Edits to a helical minibinder against a phage deoxyribosyltransferase

Target, a deoxyribosyltransferase from unclassified Caudoviricetes (possibly one domain of it): MTKYEVHSPDPQPYHEKHKPGKRVYIAGRITGVPLFKLSFSIAAFTLVFRGYEPVNHASIDFGPDETEKATWEDYMRACLPMLATCDYIYLLPGWEDSRGARLEKQIADALGIKEVPTPSK

Starting binder, 70 residues: SSFIAFMIAFVQGLLRMLQAVLKKLKKKKKKNADDGDDEEVEEIEEMIREVKIAIELLEELLEELKKKAN

A model of the two together, with the target as the first chain:
Amino acid sequence: MTKYEVHSPDPQPYHEKHKPGKRVYIAGRITGVPLFKLSFSIAAFTLVFRGYEPVNHASIDFGPDETEKATWEDYMRACLPMLATCDYIYLLPGWEDSRGARLEKQIADALGIKEVPTPSK
Amino acid sequence: SSFIAFMIAFVQGLLRMLQAVLKKLKKKKKKNADDGDDEEVEEIEEMIREVKIAIELLEELLEELKKKAN
Repeated sequence: MTKYEVHSPDPQPYHEKHKPGKRVYIAGRITGVPLFKLSFSIAAFTLVFRGYEPVNHASIDFGPDETEKATWEDYMRACLPMLATCDYIYLLPGWEDSRGARLEKQIADALGIKEVPTPSK
Repeated sequence: SSFIAFMIAFVQGLLRMLQAVLKKLKKKKKKNADDGDDEEVEEIEEMIREVKIAIELLEELLEELKKKAN
């Protein structure tokens, strides 16, 4: 017997399917919106209060001298992997006017990521 | 619960403050429009839109808090 065991032939690597959870992607206007962080923060707080885990991509920071240069594509490349980890999407009012939020909604629909459930009245 | 009641009062205070800010922004928008400052009017309109969104989100939160208070 060896000093340590090498288990049977390495299994073929399989991707792990997404496991249901309570992660919520917040989608809304960011570019050209001076108070976007306020709206994202209120939404995130509300979601935590409801028992969800909000994913706050609004604080993406590429670091010194790079954030000012960041393109729409740079932000989307950072955001879309985060969206793919989520179970729900939360659409802020006015999201329809954001190119990024509209794309995120389309991708969410394609992935079966539904809007967060509406609270009971 | 006293915590929920505190949060309700806090959110109501924020709503009153934001409504006052909104009224002030609308008045400033009208003055700049009368002065023909189209660039400033556009900037004020974006601020108004964001304040309205924040108010809407806070009203949703307030409704949730009131449900938990009952």

The target site was largely hydrophobic, combining helical residues (Phe36, Leu38, Ser39, Ile42, Phe45, Thr46, Phe49, Arg50), strand residue Tyr90 and loop residues (Arg29, Gly32 to Leu35, Leu92, Pro93, Pro119). The binder's second helix lay across it. All structures and binding effects described here were computed, and none was measured. Each design was made from, and compared with, the best one so far, called the template.

Design 1 carried E64D and ranked higher. Glu64, on the binder's second helix, had only rested against target Arg50, whereas Asp64 formed a salt bridge with it and also touched target Phe49. The shorter side chain probably placed its charge better. This design became the template.

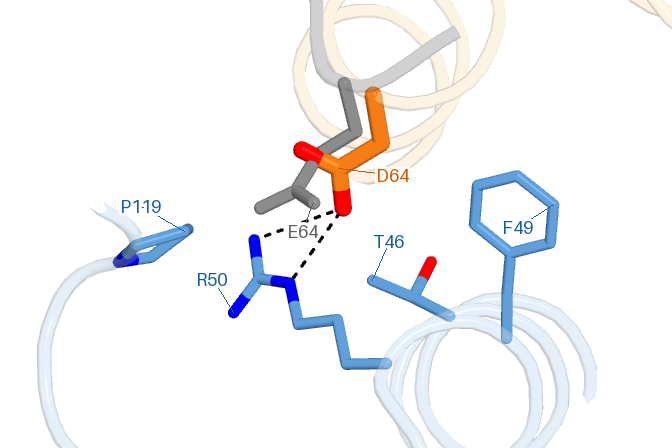
E64D beside target Phe49 and Arg50, with the old side chain gray, the new one orange and target residues blue. The close-ups each come from a single predicted structure, whose polar contacts are dashed; the description keeps to bonds found in a majority of the models.

Design 2 combined R49Y and L61E, giving a large predicted loss. It could not be placed reliably on the target. Binder Arg49 had paired with target Asp97, and binder Leu61 had covered target Phe45 and Thr46. Burying a carboxylate on that patch was a likely cost, although the edits were not separated.

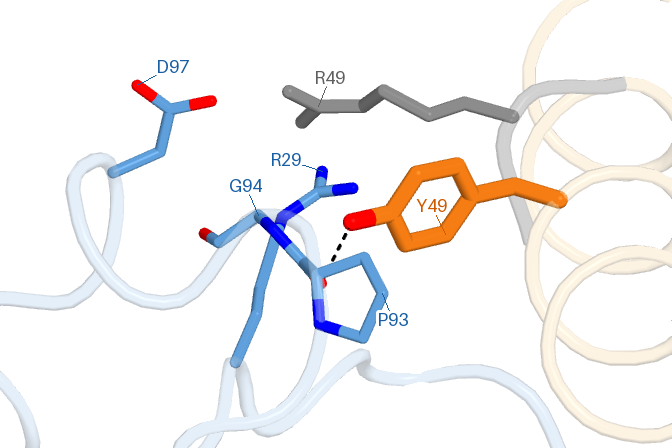
R49Y near target Arg29 and Asp97.

With A33V and E50S, design 3 came out ahead in the prediction. Binder position 33, in the first helix, made no lasting target contact with either side chain. Ser50 touched target Leu35 as Glu50 had, while binder Met47 gained contact with target Pro34 and Leu35. A small, uncharged residue may have let this nonpolar loop sit closer, but neither edit was tested alone. Both entered the template.

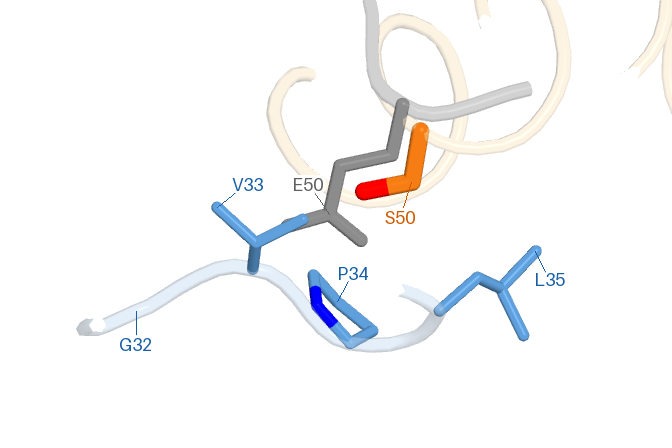
E50S beside the target loop from Gly32 to Leu35.

The edits in design 4, M7V and L57I, were expected to hurt considerably. Binder position 7, in the first helix, moved from target Phe45 to Phe49. Binder Leu57 had sat among target Ser39, Ile42, Leu92 and Pro93, but Ile57 kept only Ile42 and met Ala43, Thr46 and Tyr90 instead. Binder Glu60 also lost its hydrogen bond to target Tyr90. Together, these changes suggested that the binder had shifted into a poorer fit.

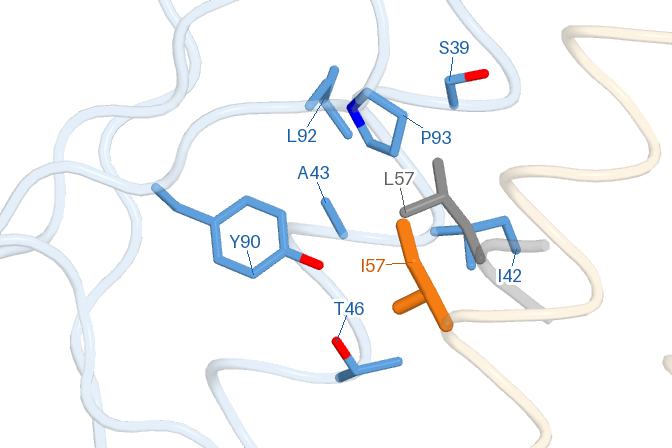
L57I among target Ser39, Ile42, Tyr90, Leu92 and Pro93.

Design 5 introduced I53T and ranked about level. Binder Thr53 lay against target Pro93 just as Ile53 had, so this contact apparently did not need a large hydrophobic group. Binder Ser50 gained a hydrogen bond to the backbone of target Pro34, without evident benefit. The edit was not kept.

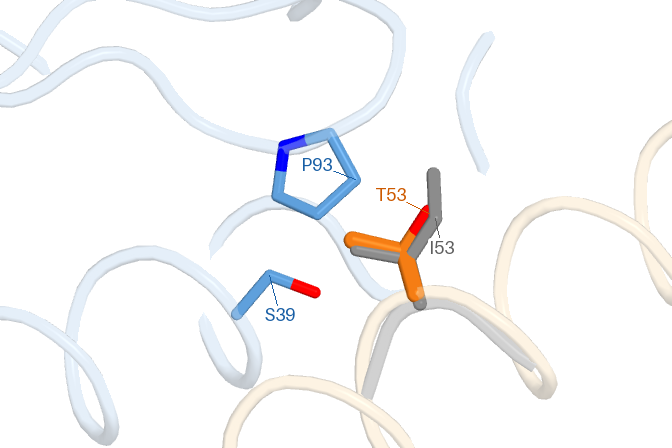
I53T near target Ser39 and Pro93.

Design 6 brought together R49Q, I53V, A54N and K68A for a predicted gain. Binder Ala54 had touched only target Leu38. Asn54 also reached Ser39 and Ile42, hydrogen bonding to both the side chain and backbone of Ser39. Binder Gln49 gave up the salt bridge to target Asp97 but removed a positive charge from beside target Arg29. Binder Val53 and Ala68 retained contact with target Pro93 and Phe49, respectively, and binder Ser50 bonded to the backbone of target Leu35. New hydrogen bonds and reduced repulsion were both plausible contributors. All four edits passed into the template.

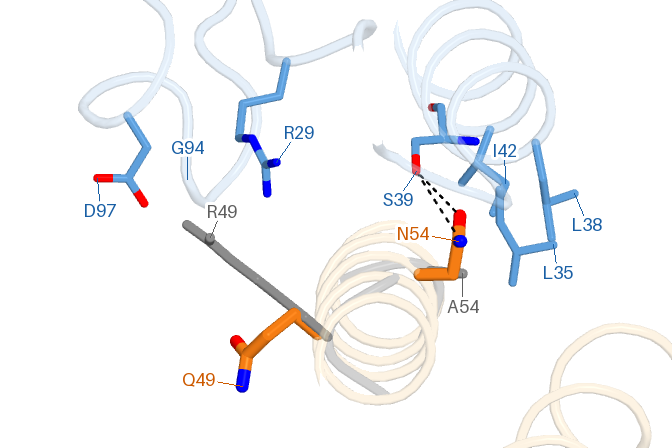
A54N and R49Q with target Arg29, Leu38, Ser39, Ile42 and Asp97.

Design 7, bearing F3R, N54H, L61Y and A68V, fell far behind in the prediction. No dependable binding arrangement emerged. Binder Phe3 had only grazed target Phe45, and binder Ala68 had met target Phe49. Rings at binder positions 54 and 61 may have disrupted the bonds to target Ser39 and crowded target Phe45 and Thr46, but the cause remained unresolved.

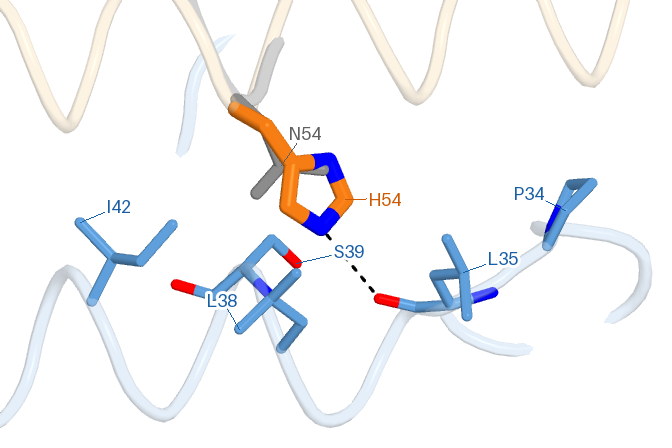
N54H near target Leu38, Ser39 and Ile42.

For design 8, the edits were E46Q, N54T, L61I and K67D, and it ranked lower. Binder Gln46 lost the salt bridge to target Arg29, resting on Gly32 and Pro34 instead. Binder Thr54 touched only target Leu38, forfeiting the bonds to Ser39. Binder Ile61 added target Phe49 to its contacts, while position 67 stayed peripheral. The missing polar interactions offered the simplest explanation.

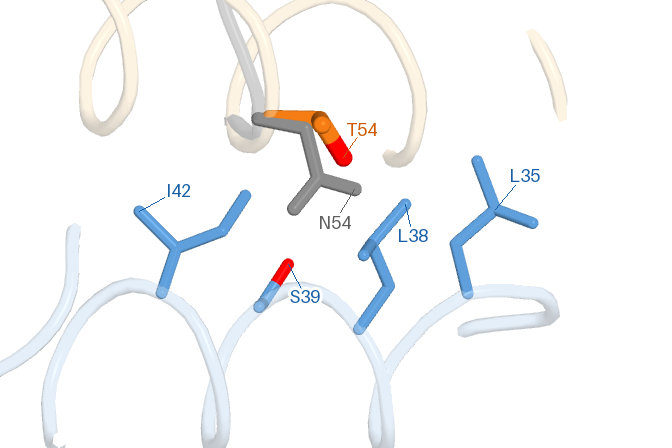
N54T near target Leu38, Ser39 and Ile42.

Design 9 paired L57I with E60N, producing a predicted loss. This time binder Ile57 kept the same neighbors as leucine. Binder Asn60 lost both the salt bridge to target Arg50 and the hydrogen bond to target Tyr90. Either those losses or a subtler misfit of the beta-branched isoleucine could have been responsible.

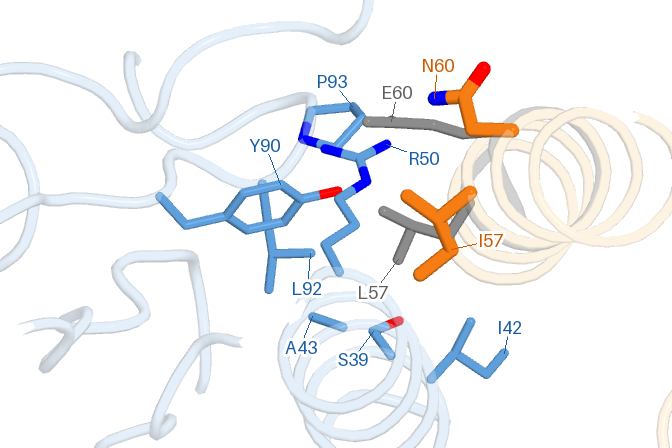
L57I and E60N with target Ile42, Arg50, Tyr90, Leu92 and Pro93.

M47V, V53L, L57F and A68M made up design 10, which ranked much lower. Its position on the target was uncertain. Binder Phe57 may have been too bulky for the space between target Ile42, Leu92 and Pro93, especially with a larger Leu53 alongside. Binder Val47 may also have fallen short of target Pro34 and Leu35, which methionine had reached.

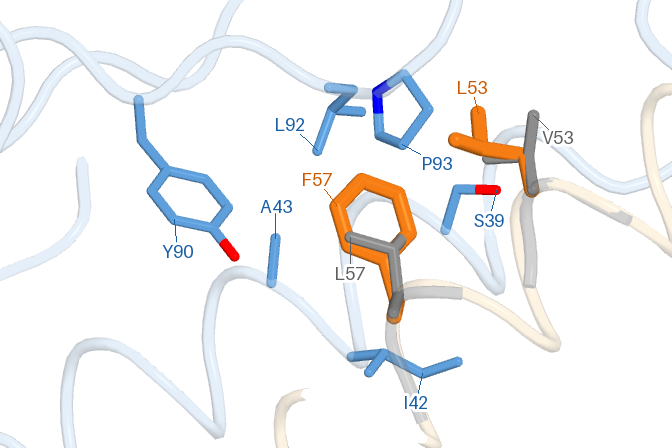
L57F and V53L, laid onto the template's pose, near target Ile42, Leu92 and Pro93.

Design 11 contained E46K, S50D, N54S and D64S, and the predicted loss was large. No trustworthy complex was obtained. The edits replaced the binder's acidic partners for target Arg29 and Arg50, put a charge beside target Leu35, and shortened the side chain bonded to target Ser39. Lys46 would also be expected to repel target Arg29. Any of these could have contributed.

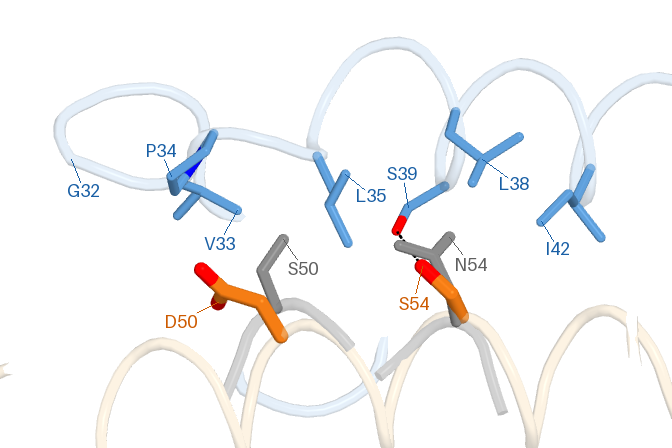
S50D and N54S near target Pro34, Leu35, Leu38 and Ser39.

In design 12, E60W left the ranking essentially unchanged. Binder Trp60 exchanged the glutamate's polar bonds for contact with target Tyr90, Pro93, Thr118 and Pro119, and binder Asp64 lost its salt bridge to target Arg50. Added surface contact may have offset these losses. The template was retained.

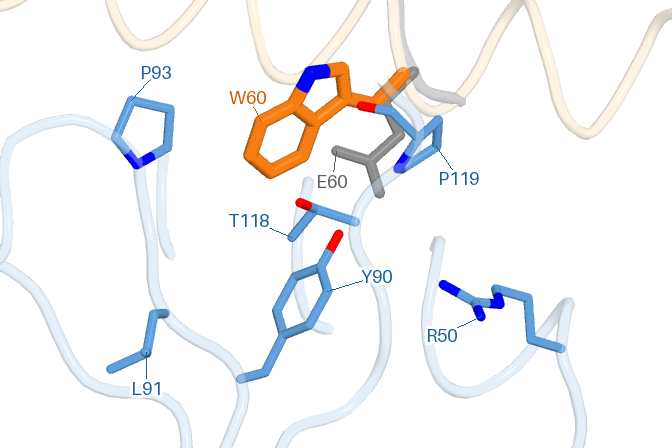
E60W among target Arg50, Tyr90, Pro93, Thr118 and Pro119.

Design 13 tested E60T, with no clear predicted effect, and was not adopted. Binder Thr60 only brushed target Arg50 and Tyr90. The bonds made by Glu60 therefore seemed dispensable, which pointed toward Ile57 as the cost in design 9, although Asn60 was never tested alone.

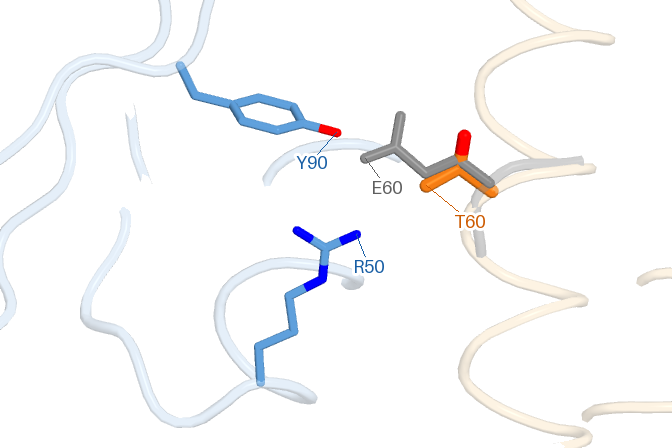
E60T near target Arg50 and Tyr90.

E63A, in design 14, was expected neither to help nor to hurt. Neither side chain at binder position 63 engaged the target consistently. A new hydrogen bond from binder Lys67 to the backbone of target Ser120 brought no apparent advantage, and the template stood.

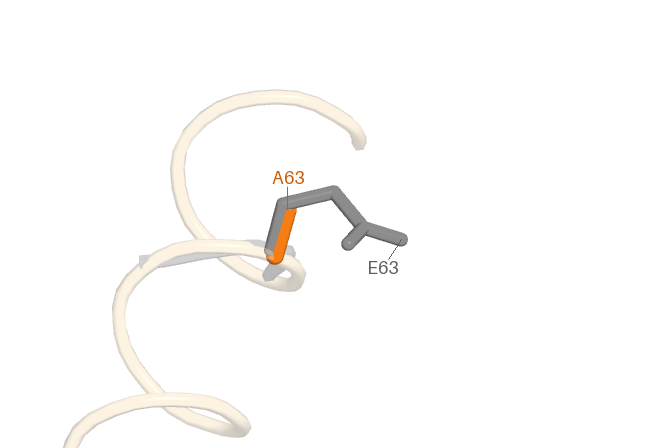
E63A, with no target residue close enough to be drawn.

Design 15 carried V53G, E60R, L61A and D64Y and came out far behind in the prediction. Binder Gly53 nearly lost target Pro93, and binder Ala61 kept target Thr46 but lost Phe45. Binder Arg60 bonded to the backbone of target Leu91, and binder Tyr64 lay against target Phe49, Arg50 and Pro119, but neither kept its salt bridge to Arg50. The new contacts apparently could not compensate, and glycine may also have weakened the helix.

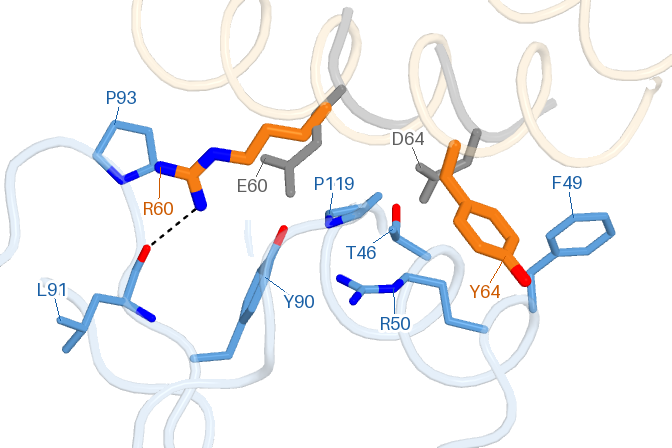
D64Y and E60R with target Phe49, Arg50, Leu91, Pro93 and Pro119.

Design 16 joined L57Q with L58V and ranked far lower. Binder Val58 still touched target Ile42. Binder Gln57 left target Leu92 and Pro93 and hydrogen bonded to target Ser39, while binder Asn54 lost its bonds to that serine. The salt bridge from binder Glu46 to target Arg29 also disappeared. Glutamine seemed to compete for an existing polar partner while vacating a hydrophobic site.

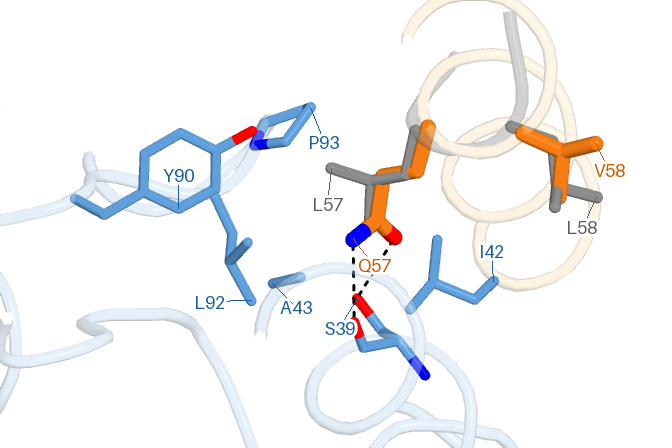
L57Q and L58V near target Ser39, Ile42, Leu92 and Pro93.

Design 6 was the best overall and ranked far above the starting binder, with a confidently predicted interface. It carried A33V, R49Q, E50S, I53V, A54N, E64D and K68A.

Final binder: SSFIAFMIAFVQGLLRMLQAVLKKLKKKKKKNVDDGDDEEVEEIEEMIQSVKVNIELLEELLEDLKKAAN

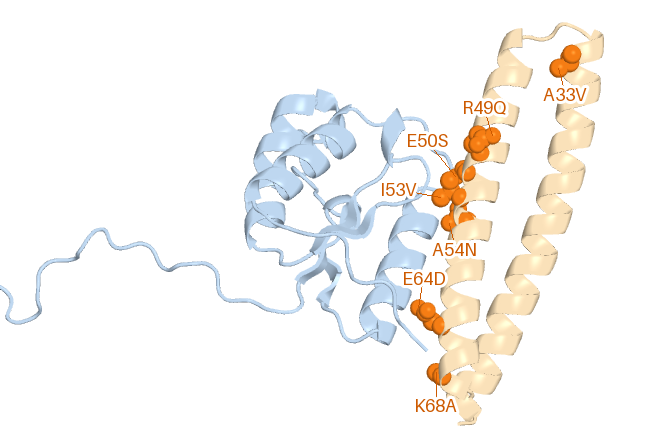
The final complex, with the target pale blue, the binder pale orange and side chains that differ from the start shown as orange spheres.

The predictions favored a hydrophobic face on the binder's second helix: Leu57 among target Ile42, Leu92 and Pro93, Leu58 on Ile42, Leu61 on Phe45 and Thr46, and Met47 on Pro34 and Leu35. Binder Leu65 and Ala68 covered target Phe49. Around this face, they favored a small, neutral binder Ser50 at the target Leu35 loop, Asn54 bonded to target Ser39, and acidic Glu46 and Asp64 opposite target Arg29 and Arg50. Binder position 53 accepted medium-sized side chains, and positions 60 and 63 tolerated some substitution.

The predictions argued against replacing binder Leu57, Leu61 or Asn54, placing glycine at position 53, or bringing positive charge near target Arg29. These preferences were inferred from edits made in groups, and only E64D gave a predicted gain on its own.